# A minibinder against a spore coat protein

The target was a spore coat protein from Bacillota.

Target sequence: MNDIREIVTKAVIGKGKKRFKITSPLNDLRSPADSILGCWIINHKFGARKCDDSVDVKGVYDINVWYSFADNTQTEVARQTIEYDDQVNVHRTIRDCLYEGDEVIARTIQQPTCVDARIEDGEIVVEVEFEIVVEVIGETKMRVSILGPVENDCDTDDEEDEIDQQINPNFLKNSPFRGE

Starting binder: MSPFGKAFLEFIDDLGEQIKDQPELEELEKVKEELRKILESGDKSLVEELKEKAIEAGKIIYKGLKEKGDNSAPDDVENFLEMAKKVIDNFKNQ

Predicted complex (target, then binder):
């Protein structure tokens, strides 16, 4: 006989993913560029905050372009920090939630990468591409099917797992269905 | 040191910043200083040591980026090695 129980749990209540493509001119080159020898992006830092039906994403990264000048007789690395401010639309993954908190988990699945670097009238233009996924965390009530009594004998053959659970100070605080 | 060597060391510094929280950073800094000495020397007889140290730096960078979960690690290391090749060619021909 399968019992149905209602539980309250933290869950991913919404998801979103967005690919960003940002084209940036490099400012203040020392000399007009002749050719591009390399391009790399570093120091990507970003923050995410939940807004109504979306997640605001703000971040920075550094563009570095190794280029030649003076008729290809000299080289230099041009650097520029780019700031961005954008939104990722969120699609609901759970229809009925008890509490839509402000908690967002955001991570990059593609770090900022130079996908194109070109010279236009002696100036450098760089296209950077990256991809961010966001998950909105909330509380929801779920119905679960109990597949029968759980064996209540703690398997003492592996007491390390029980001790780890007892030592973890957040275990009891993070178990919304732990009785009283 | 030629501008190629200077740019190469700057790229190593940039990649080192991306792994600053990883144990590989200390290892990378040691290899960077070895690279700096070779590049500053201008001694063409050291070109094979330059290659070996550049490859070693690339391996350290890859490991550090992978351990922090950086999905761009293969691309960053490929860019690094392409730059290293240009630097080594310049070093041979200076």
């Amino acid at each position: 006989m399968n019992d149905i129980r209602e539980i309250v749990t933290k869950a991913v209540i919404g998801k979103g993913k967005k690919r960003f493509k940002i084209t940036s001119p490099l400012n203040d080159l020392r000399s007009p560029a002749d050719s591009i020898l390399g391009c790399w992006i570093i120091n990507h830092k970003f923050g995410a905050r939940k807004c109504d039906d979306s997640v605001d994403v703000k971040g920075v990264y550094d563009i570095n372009v190794w280029y030649s000048f003076a008729d290809n007789t000299q080289t230099e690395v041009a650097r520029q920090t780019i700031e961005y401010d954008d939104q990722v639309n969120v699609h609901r993954t759970i229809r009925d939630c008890l509490y839509e908190g402000d908690e967002v988990i955001a991570r990059t699945i593609q770090q900022p990468t130079c996908v194109d670097a070109r010279i236009e009238d002696g100036e450098i233009v760089v296209e950077v591409e990256f991809e961010i996924v966001v998950e909105v965390i909330g509380e929801t009530k779920m119905r679960v099917s109990i597949l029968g009594p759980v064996e209540n004998d703690c398997d003492t053959d592996d007491e390390e797992d029980e001790i780890d659970q007892q030592i973890n100070p957040n275990f009891l605080k993070n178990s919304p269905f732990r009785g009283e | 040191m030629s501008p190629f060597g200077k740019a190469f060391l700057e790229f190593i510094d940039d990649l080192g910043e991306q792994i600053k929280d990883q144990p590989e950073l200390e290892e990378l800094e040691k290899v960077k200083e070895e690279l700096r000495k070779i590049l500053e020397s201008g001694d063409k007889s050291l070109v094979e040591e330059l290659k070996e140290k550049a490859i070693e730096a690339g391996k350290i960078i890859y490991k550090g980026l992978k351990e922090k979960g950086d999905n761009s690690a293969p691309d960053d290391v490929e860019n690094f090695l392409e730059m290293a090749k240009k630097v080594i060619d310049n070093f041979k021909n200076q």

All structures and binding outcomes here were computed rather than measured.

## Helix 4 and the nearby loop

Put simply, the binder swap D75->K tightened predicted binding. D75 had no steady partner, whereas K75 lay against target T113 and V115, probably helped by its longer reach. The binder also shifted, gaining contacts with target L37 and Q111 while losing others, including a salt bridge to target R79. This variant became the reference, the design to beat.

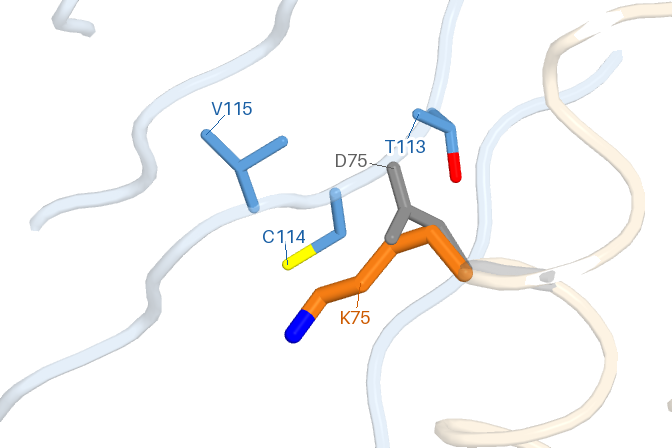
D75->K near target T113 and V115, with the old binder laid onto the new pose (old side chain gray, new orange, target residues blue). Throughout, dashed lines are the polar contacts of just the one model drawn; the text goes by what most predictions agree on, which may be fewer bonds.

Following D76->N, predicted binding was essentially unaltered, and D76 stayed. Its carboxylate had hydrogen-bonded to target T113, which the similarly sized amide only grazed. Neither that bond nor the charge seemed essential.

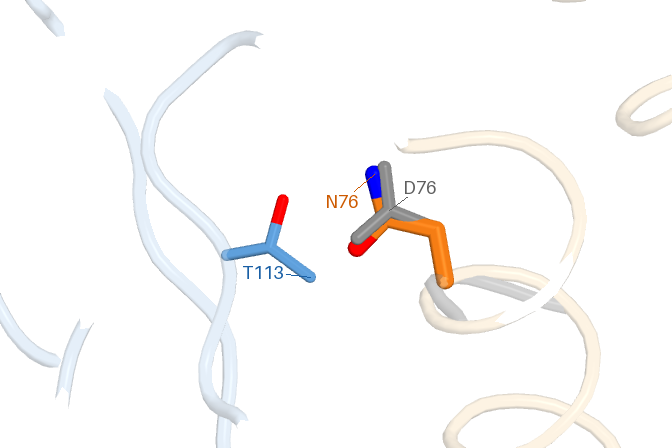
D76->N beside target T113.

Against the target, the N71->Q variant was predicted to perform worse than the reference and was dropped. Both loop residues touched target I109 and Q110 and made a backbone-to-backbone hydrogen bond with I109, so the contacts did not explain the loss.

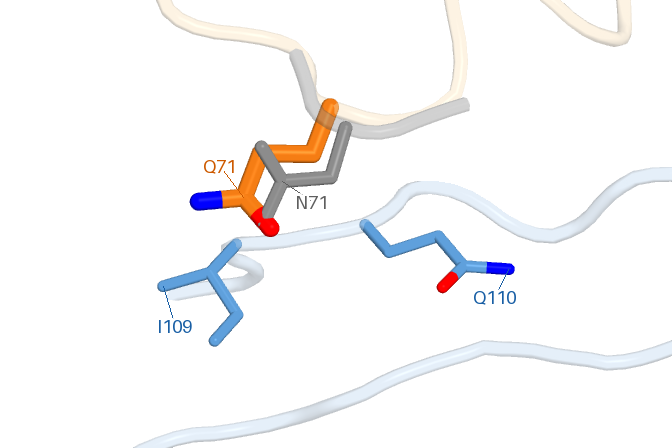
N71->Q beside target I109 and Q110.

## Helices 1 and 4 along the target's strands

The A7->L swap left the modelled binder holding about as tightly as before. In helix 1, leucine kept alanine's contact with target W66 and also reached target V77. There was apparently room for more bulk but no reward for it, and A7 stayed.

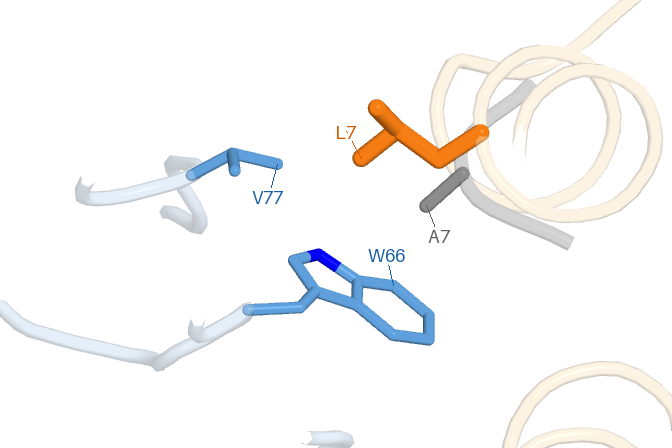
A7->L beside target W66 and V77.

Following K75->V, predicted binding fell sharply, and K75 was retained. Lysine had rested on target T113 and V115, but the valine variant could not be placed reliably. A short, branched side chain may have lacked the necessary reach or charge.

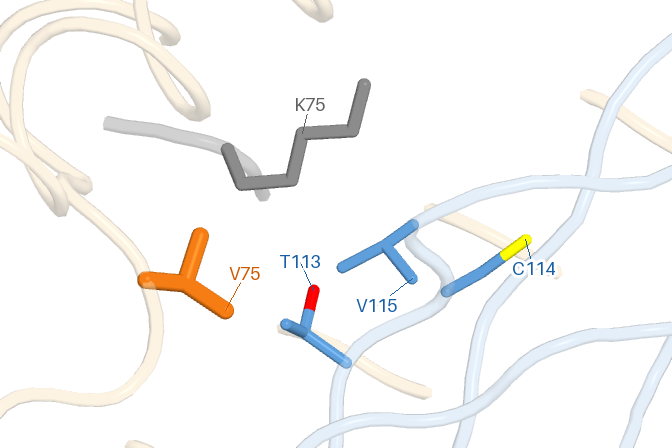
K75->V laid onto the earlier pose, near target T113 and V115.

The D14->M variant outperformed the reference in the predictions and replaced it, carrying K75 forward. In helix 1, aspartate had touched target W40 and I42 and hydrogen-bonded to W40. Methionine gave up the bond but kept both neighbours and added target N64 and W66, suggesting that a nonpolar chain suited these tryptophans better. The pose shifted too, bringing binder P3 onto target Q74 and T75 and breaking the salt bridge from binder E10 to target R79.

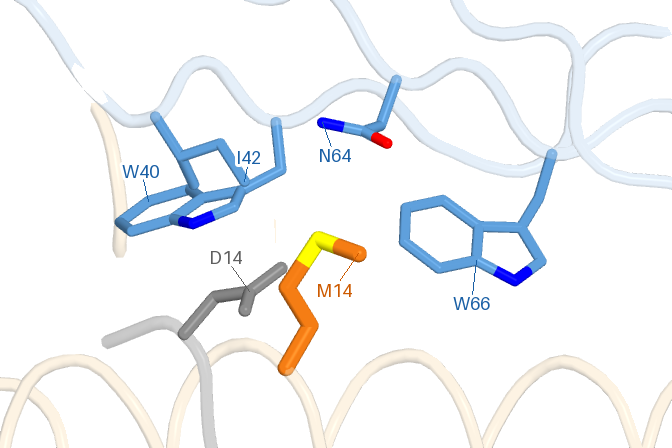
D14->M among target W40, I42, N64 and W66.

In short, F4->D made predicted binding far weaker and was rejected. The ring, early in helix 1, had nestled against target L37, S68, N72 and T75; with aspartate, no dependable arrangement emerged. A small, charged group probably could not replace that broad nonpolar surface.

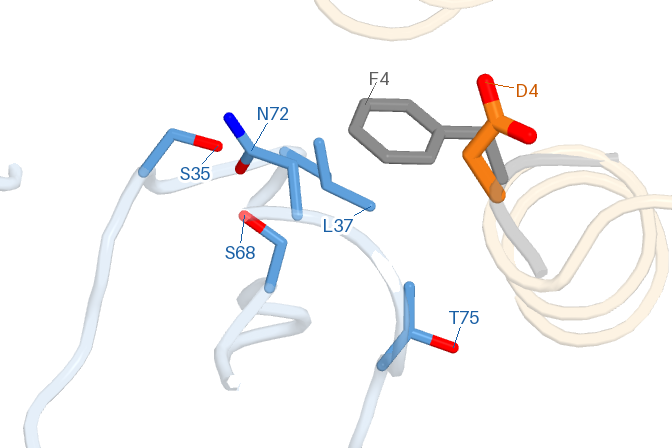
F4->D laid onto the earlier pose, near target L37, S68, N72 and T75.

After M14->L, expected binding was about the same, so M14 remained. Leucine met target W40, I42, N64 and W66 just as methionine had. The position appeared to call for a hydrophobic chain of roughly this size, with no special need for sulfur.

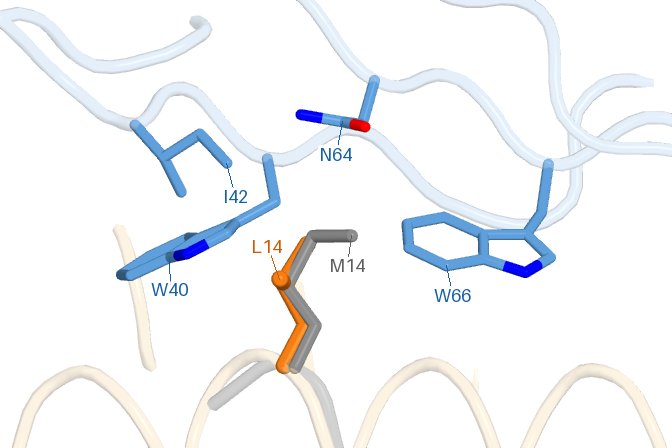
M14->L among target W40, I42, N64 and W66.

The K75->F variant fared far worse than the reference in the predictions and was discarded. Its placement was too uncertain to show what replaced lysine's contacts with target T113 and V115. Since a large hydrophobic residue had now failed alongside a small one, lysine's flexibility or charge probably mattered.

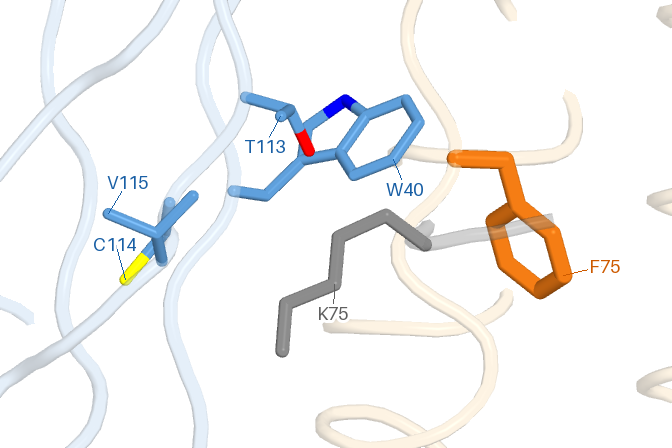
K75->F laid onto the earlier pose, near target W40, T113 and V115.

The F11->E swap greatly loosened the binder's predicted hold and was not kept. From helix 1, phenylalanine had pressed against target C39, W40 and W66, whereas the glutamate variant found no convincing position. Burying a carboxylate among those rings would probably cost favorable interactions with water.

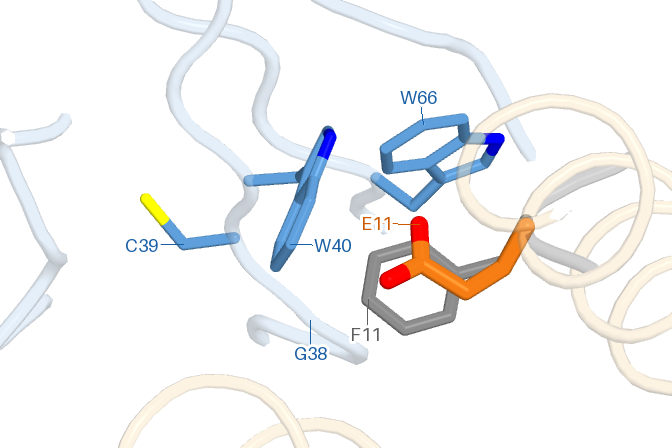
F11->E laid onto the earlier pose, near target C39, W40 and W66.

Following K75->V, this time with M14 present, predicted binding was greatly reduced, and K75 stayed. Here the variant could be placed: valine touched target T113 but lost V115, consistent with insufficient reach. Binder E10 also lost its hydrogen bond to target W66.

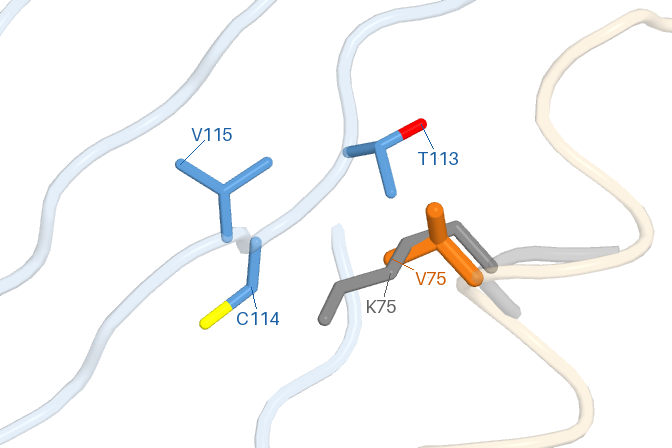
K75->V beside target T113, C114 and V115.

## Around target W40

The D76->F variant was predicted to perform far worse than the reference and was set aside. Aspartate had by now come to rest on target W40; phenylalanine touched both W40 and I42. The binder shifted, however, and its F4, E10 and L15 lost contacts with target S68, W66 and W40, respectively. Since asparagine had been tolerated, the ring's bulk or lack of polarity was the likely problem.

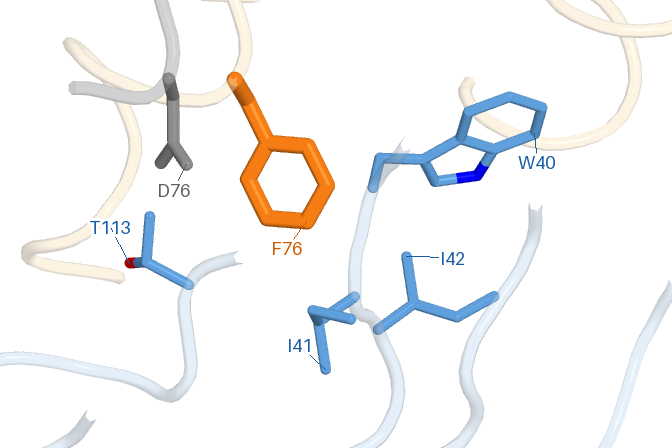
D76->F near target W40, I42 and T113.

Put simply, F11->A strengthened predicted binding, and A11 joined K75 and M14 in the reference. Alanine lost the contact with target C39 but still touched W40 and W66. Meanwhile, binder D76 gained a backbone hydrogen bond to target W40, and binder N79 met that tryptophan and bonded to the backbone of target C39. Removing a large ring from helix 1 may have let helix 4 settle against this strand.

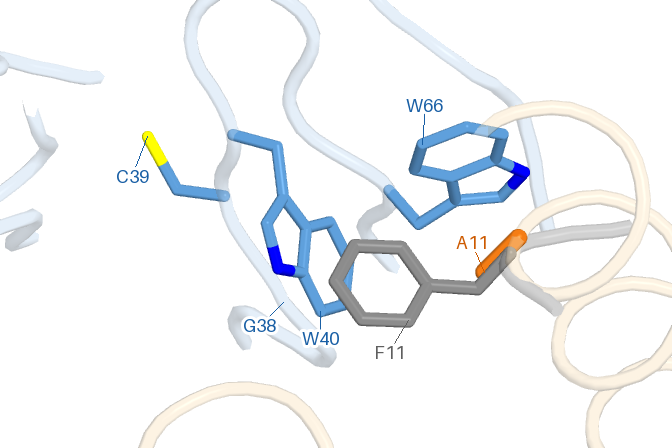
F11->A beside target C39, W40 and W66.

## The loop and helix 1

Following N71->E, computed binding barely changed, and N71 stayed. Asparagine had hydrogen-bonded to the backbone of target I109 and Q111 and touched Q110. Glutamate touched I109 and Q110 and bonded backbone to backbone with I109, but sat near the like charge of target E131. Its tolerance suggested that length alone did not explain the earlier loss with glutamine, although the reference had since changed.

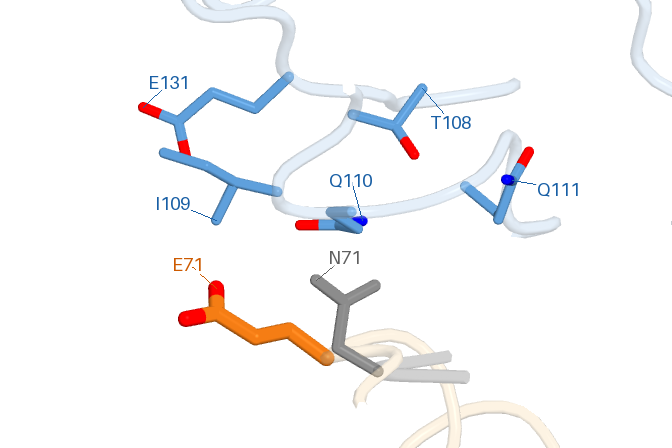
N71->E near target I109, Q110, Q111 and E131.

The F4->I variant was predicted to perform on par with the reference, which kept F4. Of the ring's target partners, L37, S68, N72 and T75, isoleucine retained only L37, while binder P3 picked up target T73. Set beside the aspartate result, this suggested that hydrophobicity mattered more than aromaticity.

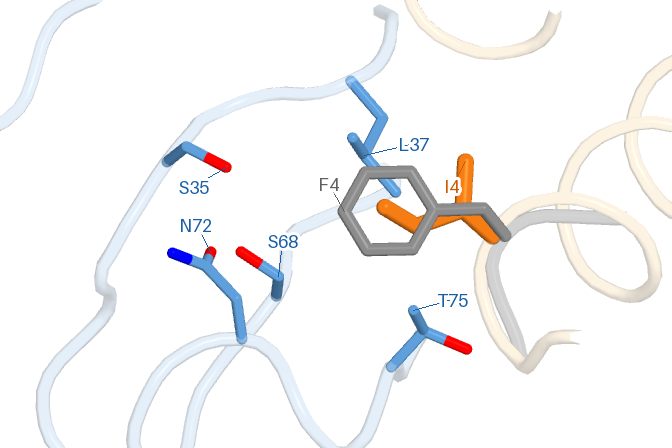
F4->I near target L37, S68, N72 and T75.

The A11->L swap weakened predicted binding, so A11 remained. Both residues touched target W40 and W66, but with leucine, binder F4 lost target S68 and N72, although hydrogen bonds formed elsewhere. As with phenylalanine, extra bulk here may have hindered the fit of other residues.

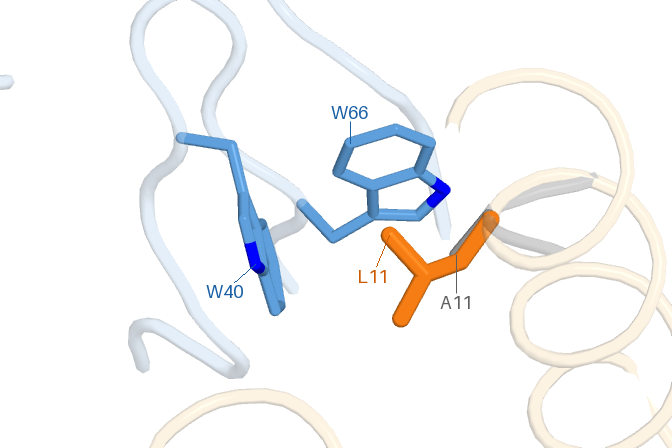
A11->L beside target W40 and W66, with the old binder laid onto the new pose.

## The whole interface

The best design combined D75->K, D14->M and F11->A. It ranked far above the start in predicted binding, and its interface was modelled with confidence.

Final binder: MSPFGKAFLEAIDMLGEQIKDQPELEELEKVKEELRKILESGDKSLVEELKEKAIEAGKIIYKGLKEKGDNSAPKDVENFLEMAKKVIDNFKNQ

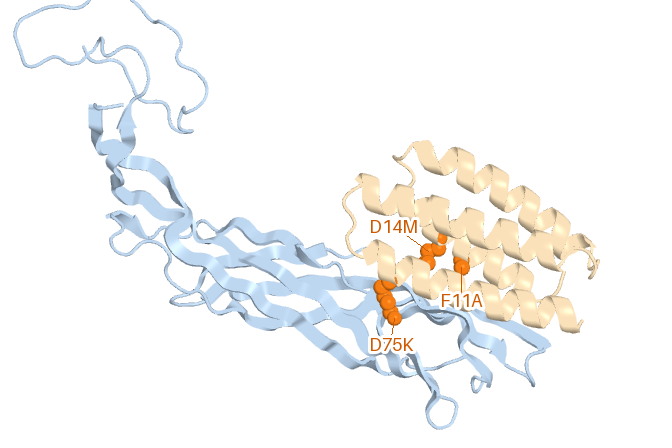
The final complex, with the target pale blue, the binder pale orange and the changed side chains A11, M14 and K75 as orange spheres.

The predictions favored a largely nonpolar binder surface over target W40 and W66, built from A7, A11, M14, L15 and M83, with binder E10 hydrogen-bonding to W66. Binder position 14 did best with methionine or leucine, and position 11 with a small alanine, while position 7 accepted alanine or leucine. Position 4 favored a hydrophobe, phenylalanine or isoleucine, against target L37.

On helix 4, the predictions favored a long, flexible lysine at 75 against target T113 and V115, and a small polar residue at 76. Binder N71, N79 and K86 supplied hydrogen bonds to the target's backbone; only N71 was varied, and glutamate matched it. The choices predicted to weaken binding were acidic residues at 4, 11, 14 or 75, bulky ones at 11 or 76, valine or phenylalanine at 75, and glutamine at 71.